# Tuning a nanobody against a DUF5071 protein

The target, a DUF5071 domain-containing protein from Bacillota: MSEGAKLEDIYKLIKDLSWNNPEHVQRDAVKELSNLKDEDVILLAKQSNDLCSKPCWDNAAIVLKNIGYPANAMALPYLMEWFQDITWPGVRPIITTLKDIETKILIPHIKNASISAINENDDCWANGLVYLIKELNLDQADFNNDKLFWKLEKIADR

The starting nanobody: QVQLQESGGGLVQAGGSLRLSCAASGGTISDARMGWFRQAPGKEREFVAASYGDDGYAYYADSVRGRFTISRDNAKNTVYLEMNSLKPEDTAVYYCAARNYDYDDVSEDSIRVFWGQGTQVTVSS

Predicted starting complex, target first:
């Protein structure tokens, strides 16, 4: 059953994650949002200027780590897009959250994002994905020795 | 523990400029999130600007975007707020804030914010 009032409460809590808010507001939001599951976790990861905006991302990484895998699984494709710029808030912390997840789970998501970065000729995203791959201690063999990783590195170097 | 000391506040005419400084001690700012907040009399403290790293992301409140610039000098362990085109509604005590973020300890402990003492900015009409 849809709970529109419940969804509106989630939206408020996500905005409360922002560093713009007092510390206790942020702490309460992290605590409450750590109970999210299913498709609601997407709201923590999907890029937004108005909801889970970049000032929220350090705290969103905490929330996603508290939720844990597999409950946070639906966020994973969207988290790959955070690597479009490694200077963005939350990117360094989200790597720590991702390290809790088995690499066999992450690799398909990294592959899909890498294909998109290559197709879009997005140098910054390619650089961010290479950074993630290295932080996870992955290499060419983990990608079945295909040309994907080499292509990604070539674009990242430009 | 990081300690923060603001300076550079004062009285300025509308349309004028000021540069605030925040010197940090007891820790380096290079890995910290650094921010500026302000509090006008009778109001809650509000966000102004944040710097997320040396060459990192900077984020601004809508009311100051395009007029204020946050920057940092890690060699001097100092963060700056350059304020241009000042308006009477910018009158407030400006606070420097630091959030030490331990990337290896992604937990609620990283939410803690350290505050400076504040510096008064008064913009006359």
């Amino acid at each position: 059953m849809s709970e529109g009032a419940k969804l509106e409460d989630i939206y408020k809590l996500i905005k409360d994650l922002s560093w713009n808010n007092p510390e206790h507001v942020q702490r309460d939001a992290v605590k409450e949002l750590s109970n999210l599951k299913d498709e609601d976790v997407i709201l923590l990861a999907k890029q937004s200027n108005d909801l889970c905006s970049k000032p929220c991302w350090d705290n969103a990484a905490i929330v996603l780590k508290n939720i844990g895998y597999p409950a946070n699984a639906m966020a994973l494709p969207y988290l790959m897009e955070w690597f479009q710029d490694i200077t963005w808030p939350g990117v360094r912390p989200i790597i720590t959250t991702l390290k809790d997840i088995e690499t066999k789970i992450l690799i398909p998501h990294i592959k899909n994002a890498s294909i998109s970065a290559i197709n879009e000729n997005d140098d910054c995203w390619a650089n961010g994905l290479v950074y993630l791959i290295k932080e996870l201690n992955l290499d060419q063999a983990d990608f079945n020795n295909d040309k994907l990783f080499w292509k990604l590195e070539k674009i990242a170097d430009r | 523990q990081v300690q923060l000391q603001e300076s550079g506040g004062g009285l300025v005419q509308a349309g004028g400029s000021l540069r605030l400084s925040c010197a940090a001690s007891g820790g380096t700012i290079s890995d910290a999130r650094m921010g500026w907040f302000r509090q006008a009399p009778g109001k809650e403290r509000e966000f102004v600007a944040a710097s997320y790293g040396d060459d990192g992301y900077a984020y601004y409140a809508d009311s100051v975007r395009g007029r204020f610039t946050i920057s940092r000098d890690n060699a001097k362990n100092t963060v700056y707020l350059e304020m241009n085109s000042l308006k009477p509604e910018d009158t407030a005590v400006y606070y420097c804030a630091a959030r030490n973020y331990d990337y290896d300890d992604v937990s609620e402990d990283s939410i803690r914010v350290f505050w400076g003492q504040g510096t008064q900015v008064t913009v006359s009409s």

The site runs from the target's W19–N20 loop across a helical face around D58 and I62 to the I86–P89 loop and the helix bearing P93 and T96. All structures and binding effects here are computed rather than measured, so they may be mistaken.

Numbering is sequential along each chain, not an antibody scheme. Every change is in the binder, and each round is compared with the parent, the best design up to that point.

## The W19 patch and its surroundings

Round 1: Y57F/V113T, applied to the starting nanobody, yields a much looser predicted binder. Without its hydroxyl, binder residue 57 keeps target W88 but loses K54 and P89. The new threonine hydrogen-bonds to target E23, while binder V106 slips off target A61 and K65. The losses may outweigh the new bonds, and the parent stays.

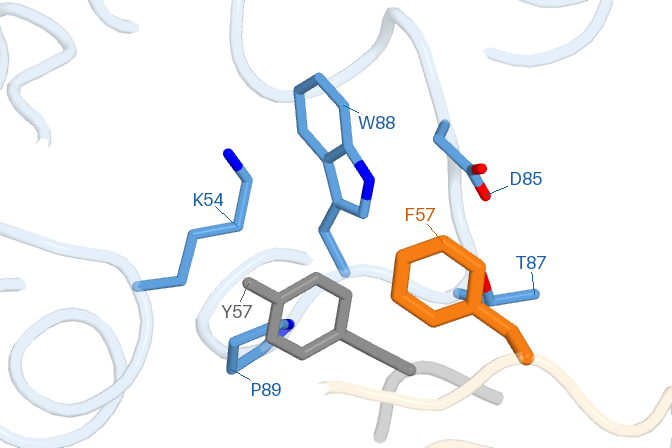
Y57F near target K54, W88 and P89, with the old side chain gray, the new one orange and target residues blue. In every panel, a dashed line is a polar contact in that particular model; a bond that most other predictions lack is treated as absent in the text.

Round 2: should R33I/V106L be adopted, the target is expected to be held far more weakly. Binder I33 still lies against target W19 but cannot make arginine's salt bridge to D58. The longer L106 keeps most of valine's target neighbors and loses A61. Neither appears to pay for the missing bridge in this parent.

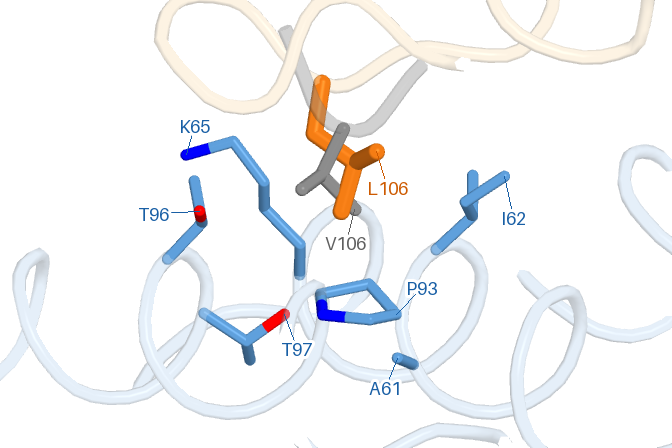
V106L among target A61, I62, K65, P93 and T96.

Round 3: the modelled complex with G35V/Y59F/A97T is likely far looser than the parent's. Binder G35 and A97 only graze target W19, and binder Y59 rests on target P55. Branched side chains might crowd the tryptophan, but the variant cannot be placed reliably, so that is a guess.

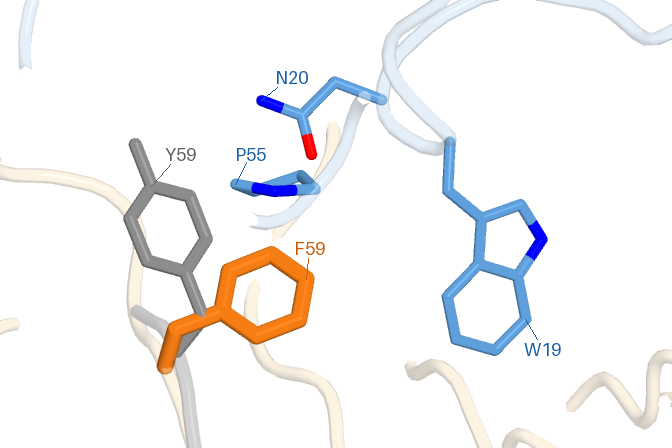
Y59F near target W19, N20 and P55, with the variant laid onto the earlier design's pose.

Round 4: in predicted binding, the R33V/M34L variant is badly impaired. Valine cannot replace the binder's salt bridge to target D58, and binder M34 has little contact with target W19 to begin with. No dependable pose emerges to separate the two effects.

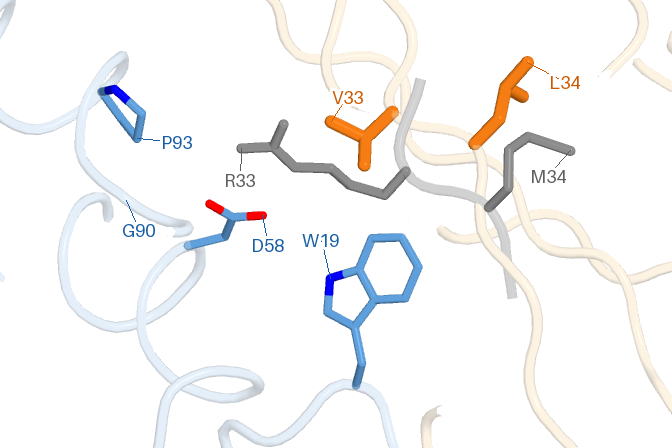
R33V/M34L near target W19 and D58.

Round 5: the prediction for Y57F/A97F/E108A is an affinity gain, and this becomes the parent. Binder F97 now sits against target W19, joined by framework F37, while framework R45 hydrogen-bonds to target N20. Binder F57 moves over to target I86 and T87. Binder A108 gives up a backbone bond to target R27 but nestles against R27, V30 and K31.

Better burial of the tryptophan is an attractive explanation, though no change is isolated. Y57F also appears in round 1, so its company seems to matter.

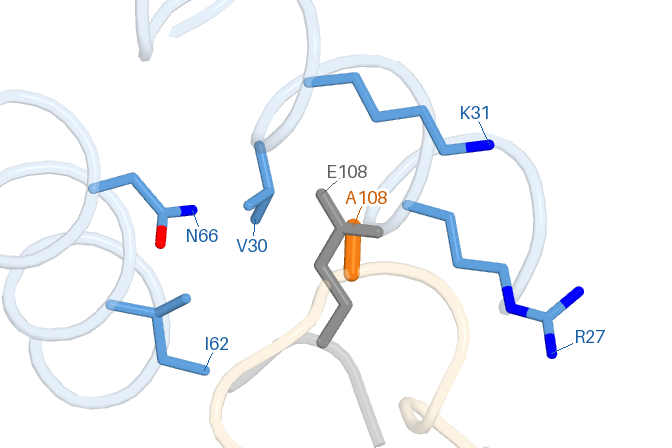
E108A beside target R27, V30 and K31.

## The I86–P89 loop and the helical face

Round 6: Y52I/F57A/V113D yields a far looser binder in the model. In the parent, binder Y52 covers target W88 and P89 and hydrogen-bonds to the T87 backbone, while binder F57 covers I86 and T87. Both rings go, and an aspartate arrives beside acidic target E23. Lost surface and repulsion are plausible causes, but the pose is unresolved.

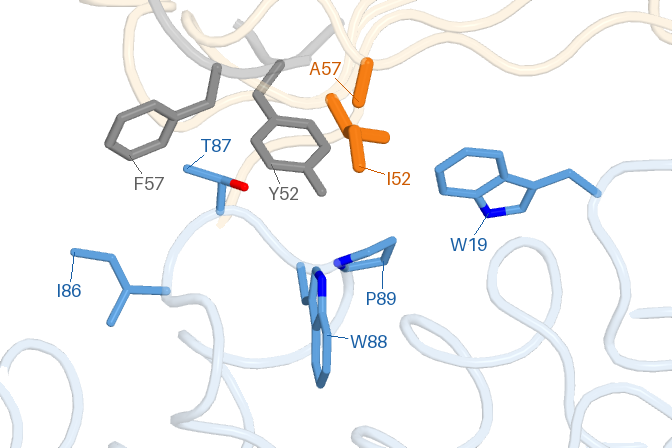
Y52I/F57A near target I86, T87, W88 and P89.

Round 7: with Y101H/I111M, the target is predicted to be held much more weakly. Binder Y101 leans on target I62 and P93, a nonpolar surface that may suit histidine less well. Binder I111 touches target R27 and bonds to it through the backbone. Without a trustworthy pose, neither change can be singled out.

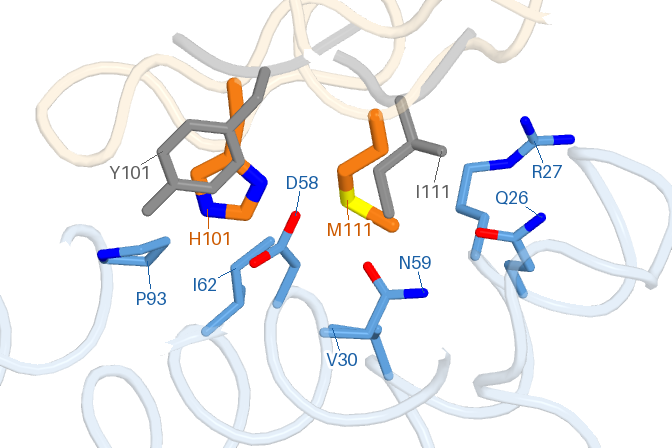
Y101H/I111M near target R27, I62 and P93.

Round 8: the predicted complex with R33I/V106L is likely tighter than the parent's, and both changes carry forward. Binder I33 again keeps target W19 and gives up the D58 salt bridge. This time, however, the parent's V106 reaches only target I62 and K65, and leucine adds A61, P93 and T96, although binder Y101 loses P93.

This is the very pair that fares poorly in round 2. The round 5 changes seem to have left room for leucine to fill, so a result in one parent need not transfer to another.

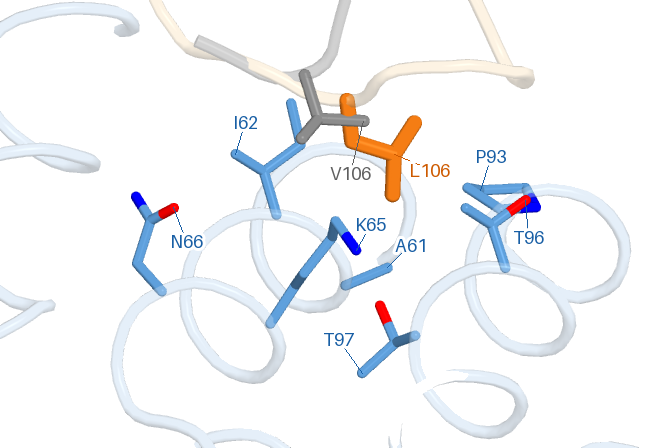
V106L amid target A61, I62, K65, P93 and T96.

Round 9: the D54S/F97A/L106Q variant is severely impaired in computed binding. Binder residue 54 loses its salt bridge to target R92, A97 hardly reaches target W19, and polar Q106 keeps only target I62 from leucine's pocket. Binder Y52 finds new hydrogen bonds, apparently too little to offset losses in separate patches.

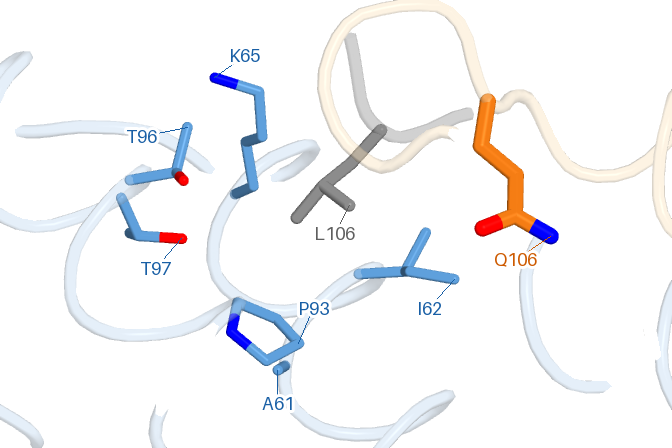
L106Q beside target A61, I62, K65, P93 and T96.

Round 10: Y52W/A108Q is flagged for a large predicted affinity loss. Both changes add bulk where the parent already makes contact, binder Y52 at target W88 and P89, and binder A108 at target V30 and K31. Crowding is possible, but no reliable pose is available to confirm it.

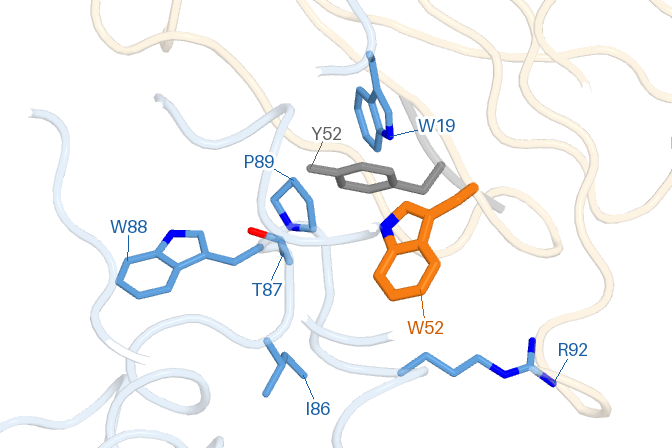
Y52W near target W88, P89 and R92.

Round 11: F57Y/L106S yields a binder predicted to be much looser. Binder Y57 keeps target T87 but loses I86. Binder S106 trades leucine's whole pocket for a backbone bond to target N66, and binder Y52 leaves target W88 and P89. Serine is probably too small and polar here, and the binder seems to shift as a whole.

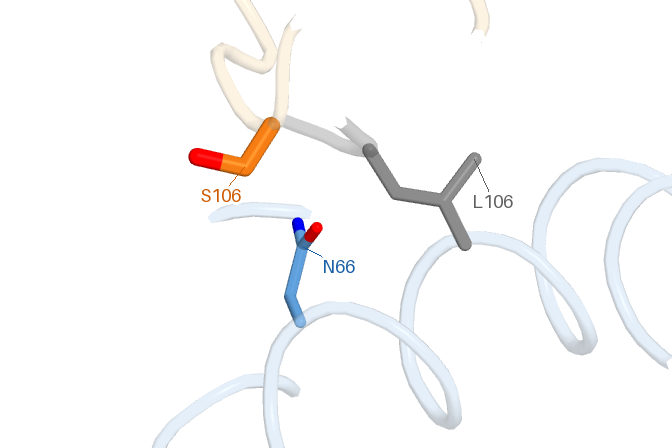
L106S near target N66, with the old binder laid onto the new pose.

Round 12: should F57N/F97A/Y101E be adopted, the modelled hold on the target is far weaker. Binder N57 loses target I86, and A97 again leaves W19 largely untouched. Binder residue 101 has no consistent partner before or after. Binder R45 also loses hydrogen bonds to target N20, and binder F47 leaves W19, suggesting that this patch loosens as a unit.

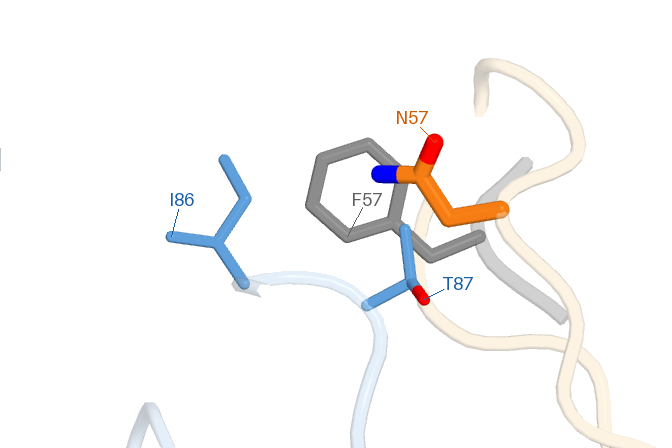
F57N beside target I86 and T87.

## Around D58, N59 and I62

Round 13: the computed complex with R99Y/Y101L is likely tighter than the parent's, and it becomes the new parent. Binder Y99 keeps arginine's contact with target W19 and its hydrogen bond to N59, while also lying against D58 and N59. Binder L101 reaches target I62, where tyrosine had stopped contributing. Binder Y103 gains a hydrogen bond to target D58, and L106 loses A61. The pair plausibly fills the middle of the interface while preserving its polar anchor.

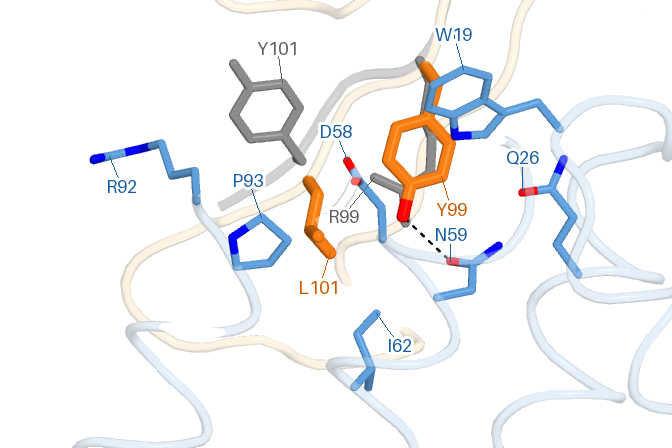
R99Y/Y101L near target W19, D58, N59 and I62.

Round 14: predicted binding of the Y59E/L101F/D109E variant is heavily impaired. Glutamate removes a binder ring that now spans target K54, W88 and P89. Phenylalanine enlarges the side chain at target I62, and E109 lengthens the binder's salt-bridge partner for target K31. Any of these could spoil the fit, and the pose is too uncertain to tell.

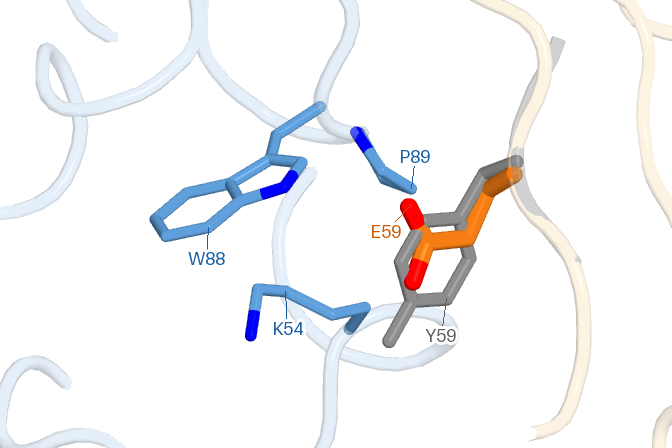
Y59E near target K54, W88 and P89, with the variant laid onto the earlier design's pose.

Round 15: the model flags Y59F/Y103F/R112N for a large affinity loss. Binder F59 keeps tyrosine's contacts, and N112 removes a positive charge near target R27, which looks harmless. Binder F103 still meets target R92, P93 and T96 but has no hydroxyl for D58. That bond is one suspect, though binder Y52 picks up D58 while losing target W88. The contacts do not fully explain so large a drop.

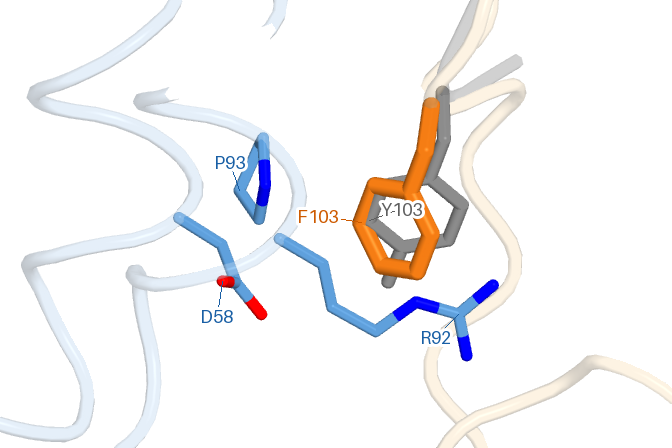
Y103F beside target D58, R92 and P93.

Round 16: F57R/Y99K yields a far looser predicted binder. Binder K99 keeps the hydrogen bond to target N59 but loses the ring's contacts with W19, D58 and N59. Binder R57 loses target I86. Flexible, charged side chains seem poor substitutes for these rings, even with the hydrogen bond intact.

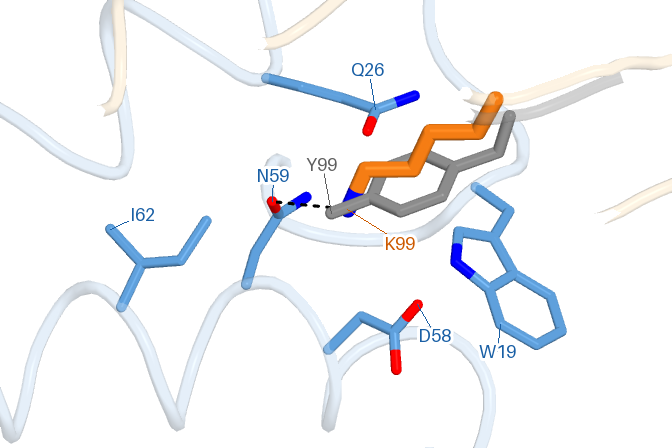
Y99K near target W19, D58 and N59.

## The whole interface

The best design is the one from round 13, carrying R33I/Y57F/A97F/R99Y/Y101L/V106L/E108A. It is predicted to bind far better than the start, with a confidently modelled interface.

Its sequence: QVQLQESGGGLVQAGGSLRLSCAASGGTISDAIMGWFRQAPGKEREFVAASYGDDGFAYYADSVRGRFTISRDNAKNTVYLEMNSLKPEDTAVYYCFAYNLDYDDLSADSIRVFWGQGTQVTVSS

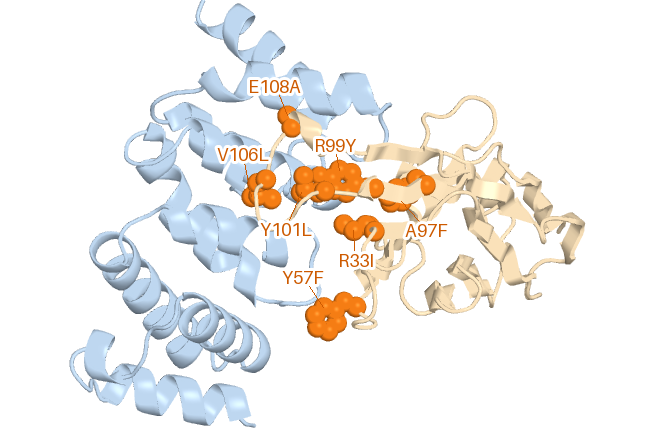
The final complex, with the target pale blue, the binder pale orange and side chains that differ from the start as orange spheres.

The predictions favor a nonpolar, largely aromatic enclosure for target W19, built from binder I33, F37, F47, A50, F97 and Y99. They also favor rings at binder 52, 57 and 59 along the target's I86–P89 loop. On the helical face, they prefer leucines at binder 101 and 106 against target I62, and a small residue at binder 108 beside target V30 and K31.

Polar contacts complete the favored design: binder R45 to target N20, binder Y99 to target N59, binder Y103 to target D58, and binder D109 to target K31.

The predictions argue against shrinking F97, putting polar residues at 106, replacing the CDR2 rings with small or charged groups, and adding bulk at 52 or 108. Because every round combines changes, these preferences are inferences, and each is best rechecked whenever the parent changes.